Client: The site on my target, NIPBL, combines a helix carrying both greasy and positively charged side chains with neighbouring loops. How does a nanobody cover the nonpolar parts while satisfying the polar groups among them?

The target sequence is: MNESVDVMDVIAICCPKYKDRPQIERVVQKTSNGFSVQWMAGSYSGSWTEAKRRDGRKLVPWVDTIKESDIIYKKIALTSANKLTNKVVQTLRSLYAAKDGTSS

The starting nanobody is: QLQLVESGGGLVQAGGSMRLSCAASGSIIDSVMGWHRQAPGKQRELVAAIVEDFTLYDDSVKGRFTISRDNTKNTVYLQMNSLKVEDTAVYYCARTTISYFPKRYWGQGTQVTVSS

Here is the predicted structure of the unmutated complex.
């Protein structure tokens, strides 16, 4: 593994539900078999914010667990406007294409 | 047109090792380079990929296979250790351009056969 995954890192995972929206997560903690992550909401061109869900009466962070093998890109640096850089966008599009095998 | 030529495949006994090479006719710096494999009757699947210093691996090969590249030689390698019969497949080198609209280029493939 070239880079470690640390708490608060921003990462991308496979596989996006929508081809124009990457799956971006913030690492909350390490687990025995992977990571606890909070979903982020955004788009390739838009700003990213932490997603929340309703849990009874409270609005709580939308957290899931993932395996390290779900991660397709690590240590994403968001701009000061909480956006993906052009280089990251291009790299993510290319990694998803490489992972899914769906390109000409 | 960029060309990719794989080499290094062949027959190996289970538990053995093999190194695949993929020579590109042009620069691979601006690319996601990868190895895919296709076993008889199965779909082609990603085995490993490399971009800059980042690598990723399919779960079935993690810890056994290592992808690497030499940008000065425009060559990508796949070191395969602790080979298993289920690793038997045609291995293809792939280049995916880093772009808003990625394009994929494939080599001809090299056969890897792991005997028990």
């Amino acid at each position: 593994m070239n880079e470690s995954v640390d708490v608060m890192d921003v990462i991308a995972i496979c596989c996006p539900k929508y081809k124009d929206r990457p799956q971006i997560e913030r690492v909350v903690q390490k687990t025995s078999n992977g990571f606890s992550v909070q979903w982020m909401a955004g788009s390739y061109s838009g700003s990213w914010t932490e997603a929340k869900r309703r849990d009874g009466r409270k609005l709580v962070p939308w957290v899931d667990t993932i395996k390290e093998s779900d991660i397709i890109y690590k240590k994403i640096a968001l701009t000061s406007a909480n956006k993906l850089t052009n280089k990251v966008v291009q790299t993510l599009r290319s990694l998803y294409a490489a992972k899914d095998g769906t390109s000409s | 047109q960029l060309q990719l030529v794989e080499s290094g495949g062949g027959l190996v006994q289970a538990g053995g090792s093999m190194r695949l090479s993929c020579a590109a006719s042009g620069s691979i710096i601006d690319s996601v380079m990868g190895w895919h494999r296709q076993a008889p009757g199965k779909q082609r699947e990603l085995v490993a990929a490399i971009v800059e210093d980042f690598t990723l691996y399919d779960d079935s090969v993690k810890g056994r296979f290592t992808i690497s590249r030499d940008n000065t030689k425009n060559t990508v390698y796949l070191q395969m250790n602790s080979l298993k019969v289920e690793d038997t497949a045609v291995y293809y080198c792939a280049r995916t351009t880093i772009s808003y609209f990625p394009k994929r280029y494939w080599g001809q493939g090299t056969q890897v056969t792991v005997s028990s």

Consultant: Its CDR3 loop lies along the target helix, while CDR2 reaches target Asn2 and the stretch from Ile72 to Lys74. Numbering is sequential along each chain, not an antibody scheme. Every structure and binding effect here is computed, not measured. Each round is compared with the template, meaning the best design so far.

Client: Is it correct to say that F54M with Y100E outperforms the template?

Consultant: Incorrect; it is predicted to underperform. Binder Met54 keeps the phenylalanine's contacts with target Ile72 and Tyr73 but loses Lys74. Binder Tyr100 hydrogen-bonds to target Asn86 and rests against Val89, Gln90 and Arg93, whereas glutamate only grazes Gln90. A framework salt bridge to target Glu68 also goes. Losing either ring could be responsible.

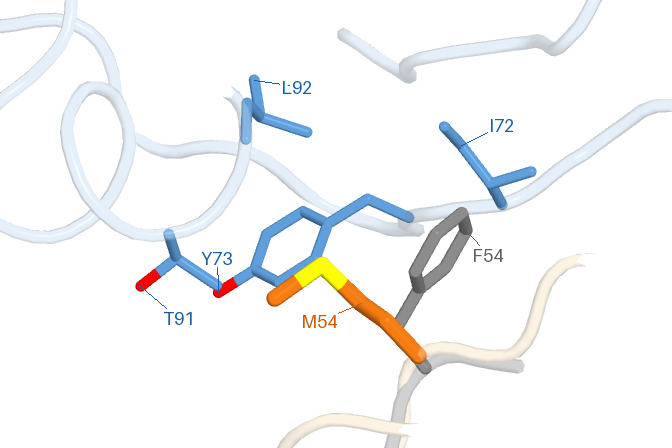
F54M near target Ile72 and Tyr73, with the old binder laid onto the new pose, the old side chain gray, the new one orange and target residues blue. Throughout, dashed lines are the polar contacts of just the one model drawn; the text follows the consensus of the predictions, so the two can differ.

Client: For V32N with I98Q, which way does binding move?

Consultant: Sharply downward, in the prediction. Binder Val32, in CDR1, sits against target Ser94, Leu95 and Ala98, and binder Ile98 against Gln90. The variant cannot be placed reliably. Polar amides may be costly to bury against this helix, but their separate effects are unknown.

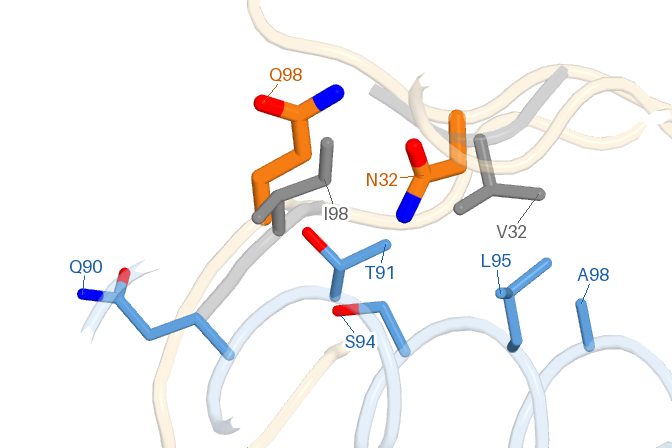
V32N and I98Q laid onto the earlier design's pose, near target Gln90, Ser94, Leu95 and Ala98.

Client: True or false: T97L changes binding very little.

Consultant: True, as modelled. Binder residue 97 hydrogen-bonds to target Ser94 through its backbone, which leucine does just as threonine does. That probably explains the indifference to the side chain.

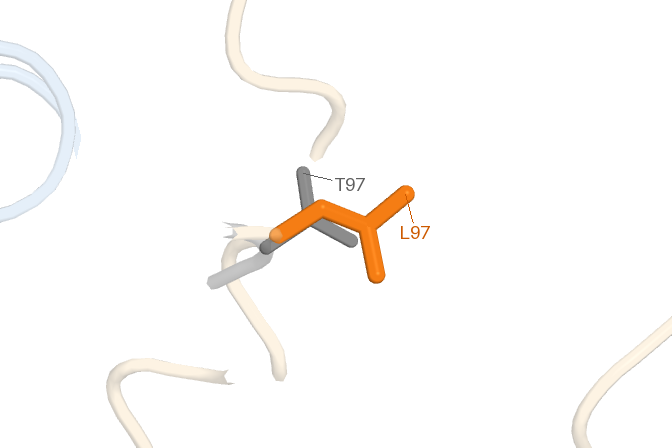
T97L, with no target residue close enough to be drawn.

Client: I'm curious whether Y100L leaves the target bound more firmly.

Consultant: No, about as firmly, by prediction. Binder Leu100 touches target Gln90 but gives up the tyrosine's hydrogen bond to Asn86 and its contacts with Val89 and Arg93. Those seem dispensable when a sizeable nonpolar side chain remains.

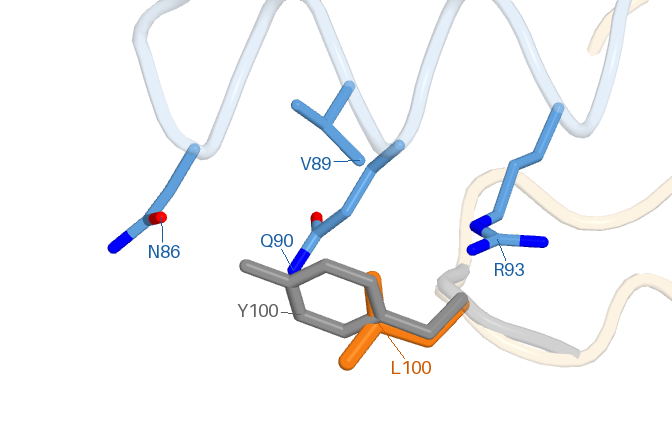
Y100L beside target Asn86, Val89, Gln90 and Arg93.

Client: Would S99G with Y100T make a stronger or weaker binder?

Consultant: Weaker is the prediction. In the template, the backbone of binder Ser99 bonds to target Ser94, and binder Tyr100 lies along the helix. The variant has no dependable placement. Glycine may loosen CDR3, and threonine may cover too little surface, but neither is isolated here.

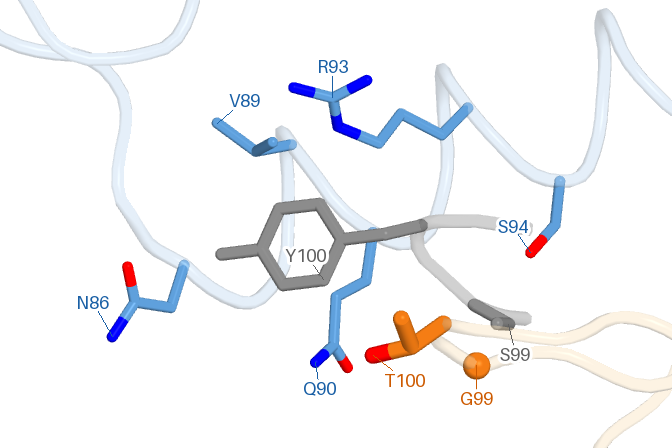
S99G and Y100T beside target Val89, Gln90, Arg93 and Ser94.

Client: Is D53T an upgrade over the template?

Consultant: No, it's a predicted sideways move. Binder Asp53, in CDR2, makes a backbone hydrogen bond to target Asn2, while threonine merely brushes Met1, Asn2 and Glu3. That bond at the target's chain end appears to contribute little.

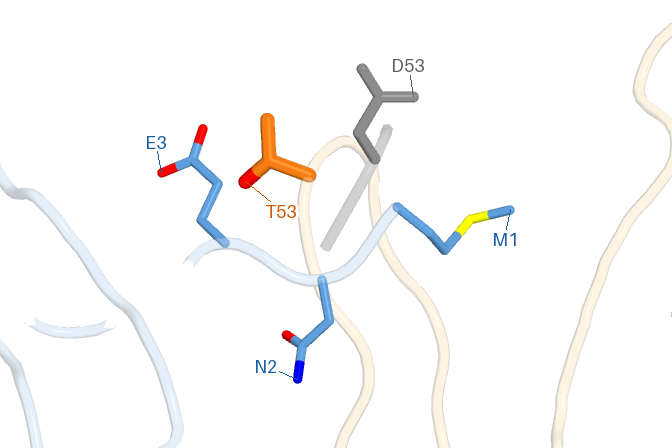
D53T beside target Met1, Asn2 and Glu3.

Client: Is it correct that D53S outperforms the template?

Consultant: Incorrect; computed performance is on par. Binder Ser53 also gives up the bond to target Asn2 and only skims Met1. With threonine and serine both tolerated, the aspartate's charge looks unnecessary.

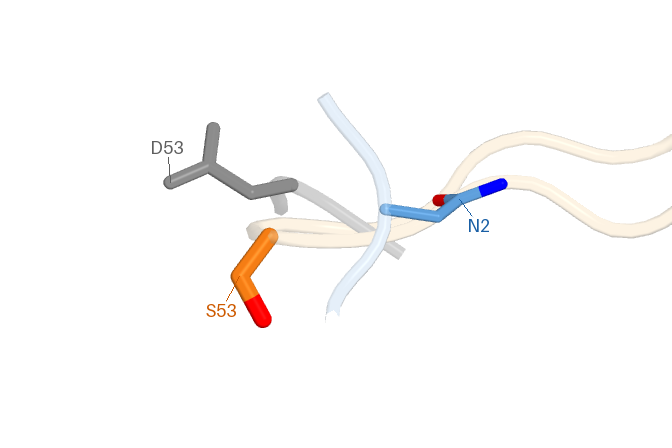
D53S beside target Asn2.

Client: For T96V with S99N, what is the direction of any change?

Consultant: No directional change is predicted. Binder Val96 extends the threonine's contact with target Ser94 to Ala97 and Ala98, and binder Asn99 keeps the backbone bond to Ser94. Meanwhile, binder Tyr100 loses target Asn86 and Gln90, and binder Arg104 stops leaning on target Ala98. Gains and losses may cancel.

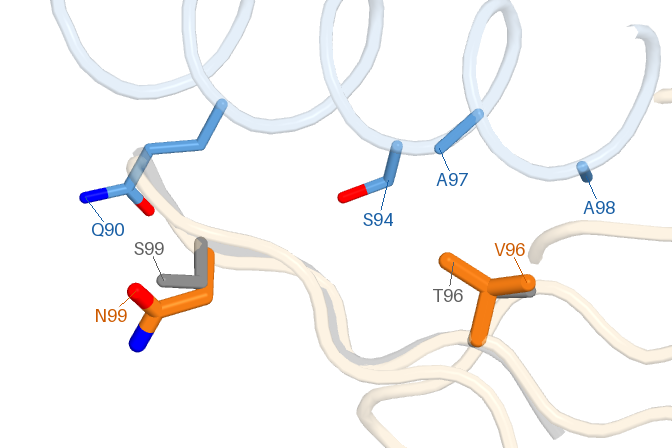
T96V and S99N beside target Gln90, Ser94, Ala97 and Ala98.

Client: True or false: L56I with Y100G changes binding very little.

Consultant: False; predicted binding deteriorates greatly. Binder Leu56 normally meets target Ile72, but the variant's placement is too uncertain to compare contacts. Isoleucine branches closer to the backbone and may fit differently, while glycine strips binder position 100 of its side chain. Either could do the damage.

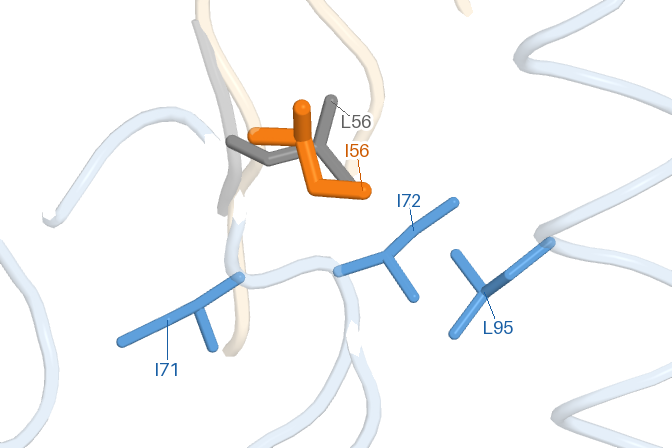
L56I laid onto the earlier design's pose, near target Ile71, Ile72 and Leu95.

Client: Does R104S leave the target held more firmly?

Consultant: No, just as firmly, as computed. Binder Arg104, in CDR3, hydrogen-bonds to the backbone of target Ala97 and Ala98, while serine hardly reaches the target's own Ser104. The arginine's bonds may barely repay the cost of shedding water. The starting design is still the template.

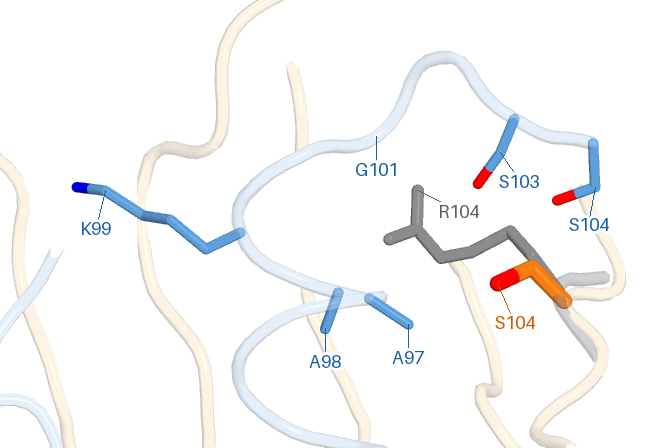
R104S near target Ala97, Ala98, Gly101 and Ser104.

Client: With T55H and I98R, would you call the result stronger or weaker?

Consultant: Stronger, by prediction, so both enter the template. Binder Thr55 bonds to target Asn2, whereas His55 finds no steady partner. Binder Arg98 keeps the isoleucine's contact with target Gln90 and adds Thr91, despite lying near the positive Lys87. Binder Phe54 gains target Leu95, and binder Tyr100 loses Asn86 and Gln90. Arginine's longer reach may help, but neither substitution can be credited alone.

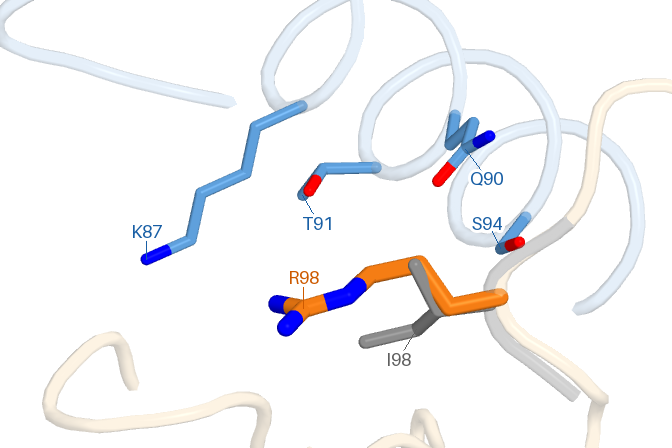
I98R beside target Lys87, Gln90, Thr91 and Ser94.

Client: Is Y100R an upgrade over this template?

Consultant: No, it's a large predicted downgrade. Binder Tyr100 lies against target Val89 and Arg93, with a backbone bond to the latter. Arginine holds no lasting contact, and binder Ser99 loses its bond to target Ser94. Since leucine is tolerated earlier, the position probably prefers nonpolar bulk, and repulsion from target Arg93 may add to the penalty.

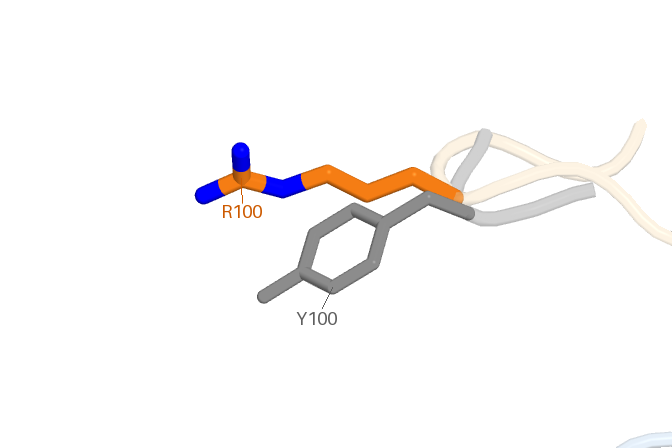
Y100R, with the old binder laid onto the new pose and no target residue close enough to be drawn.

Client: Is it correct to say that P102Y outperforms the template?

Consultant: Incorrect; it is expected to underperform badly. Binder Pro102 nestles against target Arg93, Ser94 and Ala97, and no trustworthy arrangement emerges with tyrosine. Proline is compact and restricts the backbone, so replacing it could both crowd the helix and unsettle CDR3.

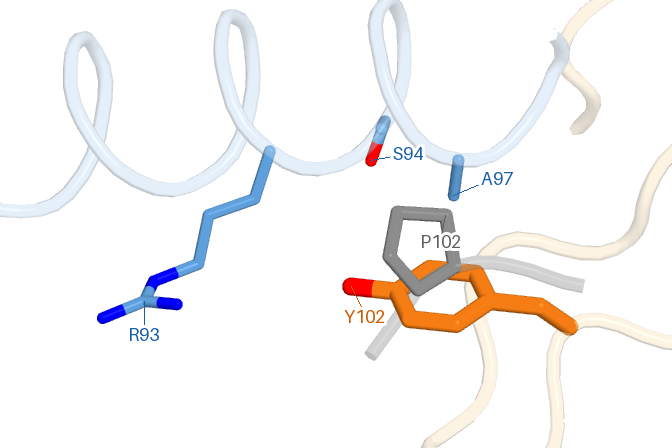
P102Y beside target Arg93, Ser94 and Ala97.

Client: For R98E with Y100K, which way does binding go?

Consultant: Steeply downward, as modelled. Binder Arg98 and Tyr100 together cover target Val89, Gln90, Thr91 and Arg93, and the variant's contacts are unresolved. Glutamate might be expected to suit target Lys87, but any such benefit fails to rescue the pair. Lysine at binder position 100 may repeat arginine's problem, though this round cannot assign the blame.

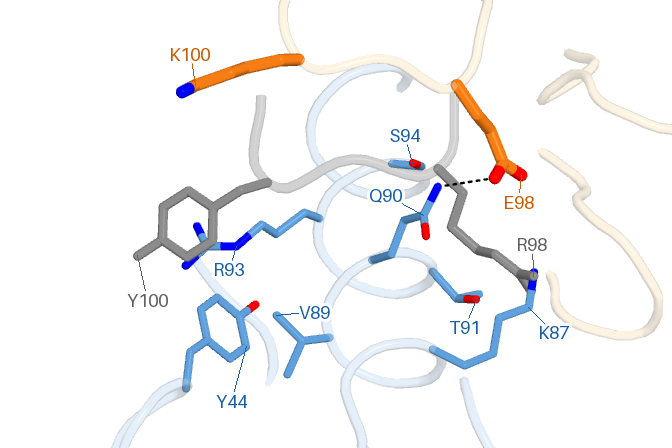
R98E and Y100K near target Lys87, Val89, Gln90, Thr91 and Arg93.

Client: True or false: F54Y makes very little difference.

Consultant: False; predicted binding improves, and the substitution joins the template. Like phenylalanine, binder Tyr54 lies against target Ile72, Tyr73 and Lys74. It loses Leu95 but adds hydrogen bonding to that loop's backbone. The likely advantage is a ring that preserves the fit while its hydroxyl satisfies exposed peptide groups.

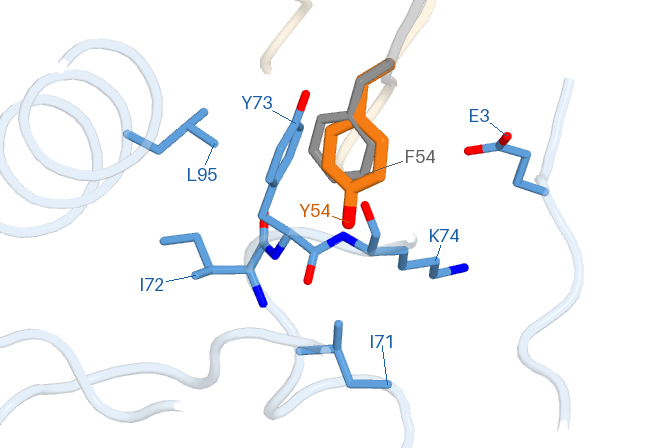
F54Y beside target Ile72, Tyr73, Lys74 and Leu95.

Client: I'm curious whether R104I leaves the target bound more firmly.

Consultant: Yes, more firmly in the prediction, and it is carried forward. Binder Ile104 trades the arginine's bond to the backbone of target Ala97 for close contact with Gly101, Thr102 and Ser103, just beyond the helix. Binder Trp106 also meets Gly101, although hydrogen bonds from binder Tyr54 to target Lys74 and from binder Arg98 to target Thr91 lapse. Because serine brings no gain here, the benefit probably comes from nonpolar packing more than from removing the charge.

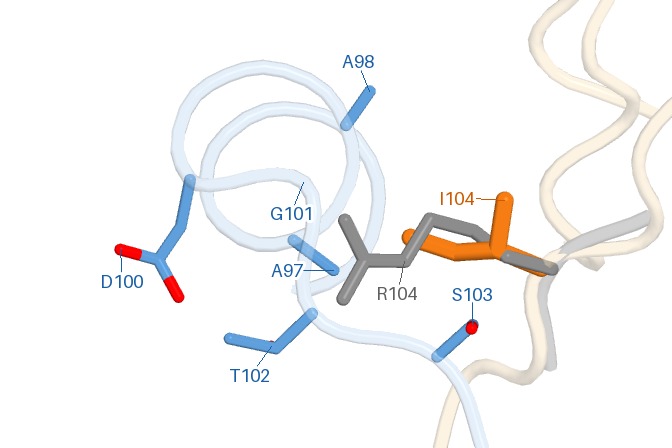
R104I beside target Ala97, Gly101, Thr102 and Ser103.

Client: Would T96I give a stronger or weaker binder?

Consultant: Neither; it is predicted to be comparable, so the template keeps threonine. Binder Ile96 adds target Ala98 to the existing Ser94 contact. Some packing is gained elsewhere, but binder Tyr54 loses its bond to target Tyr73, and binder His55 loses a backbone bond it has by now formed with Asn2. As in the round with valine, extra contact brings no clear benefit.

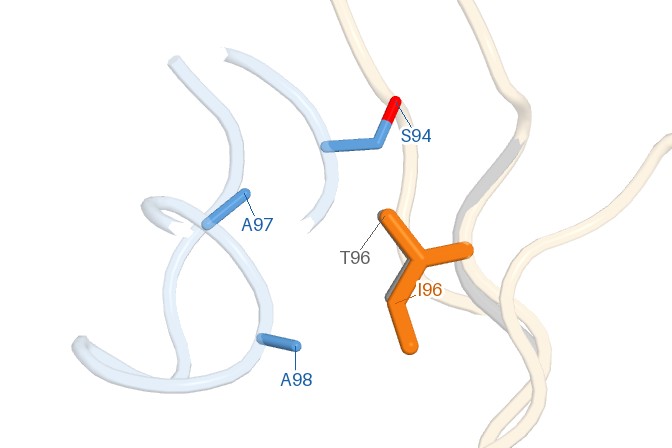
T96I beside target Ser94, Ala97 and Ala98.

Client: Which design comes out best overall?

Consultant: The one carrying F54Y, T55H, I98R and R104I. It is predicted to bind far better than the start, with a confidently modelled interface.

Its sequence is: QLQLVESGGGLVQAGGSMRLSCAASGSIIDSVMGWHRQAPGKQRELVAAIVEDYHLYDDSVKGRFTISRDNTKNTVYLQMNSLKVEDTAVYYCARTTRSYFPKIYWGQGTQVTVSS

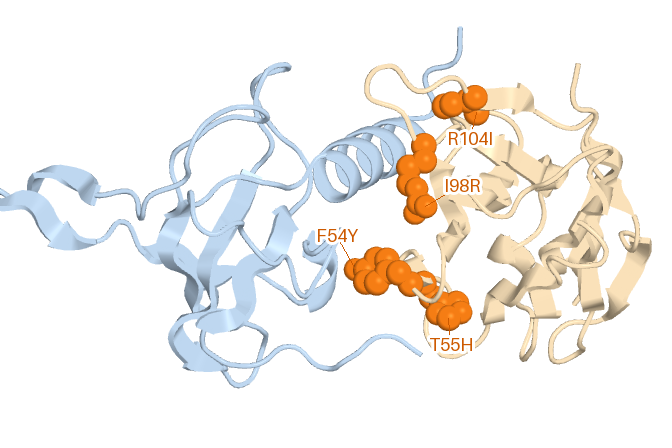
The whole final complex, with the target pale blue, the binder pale orange and the side chains that differ from the start as orange spheres.

Client: What does this target want from a binder?

Consultant: The predictions favor a hydroxyl-bearing ring at binder position 54, against the target loop from Ile72 to Lys74, and a nonpolar side chain such as isoleucine at 104, against target Gly101 to Ser103. Binder His55 and Arg98 are supported only as a pair.

Along the helix, they favor keeping the binder's compact Pro102, a bulky uncharged residue such as tyrosine or leucine at 100, and the backbone bonds from 97 and 99 to target Ser94. Binder Val32 and Leu56 are prudent to retain, though the evidence comes from paired substitutions. Positions 53, 96 and 97 tolerate the replacements tried without gaining from them.

The clearest things to avoid are arginine at binder position 100 and tyrosine at 102. Pairs that put a charged or small residue at 100, or polar amides at 32 and 98, are also predicted to weaken binding.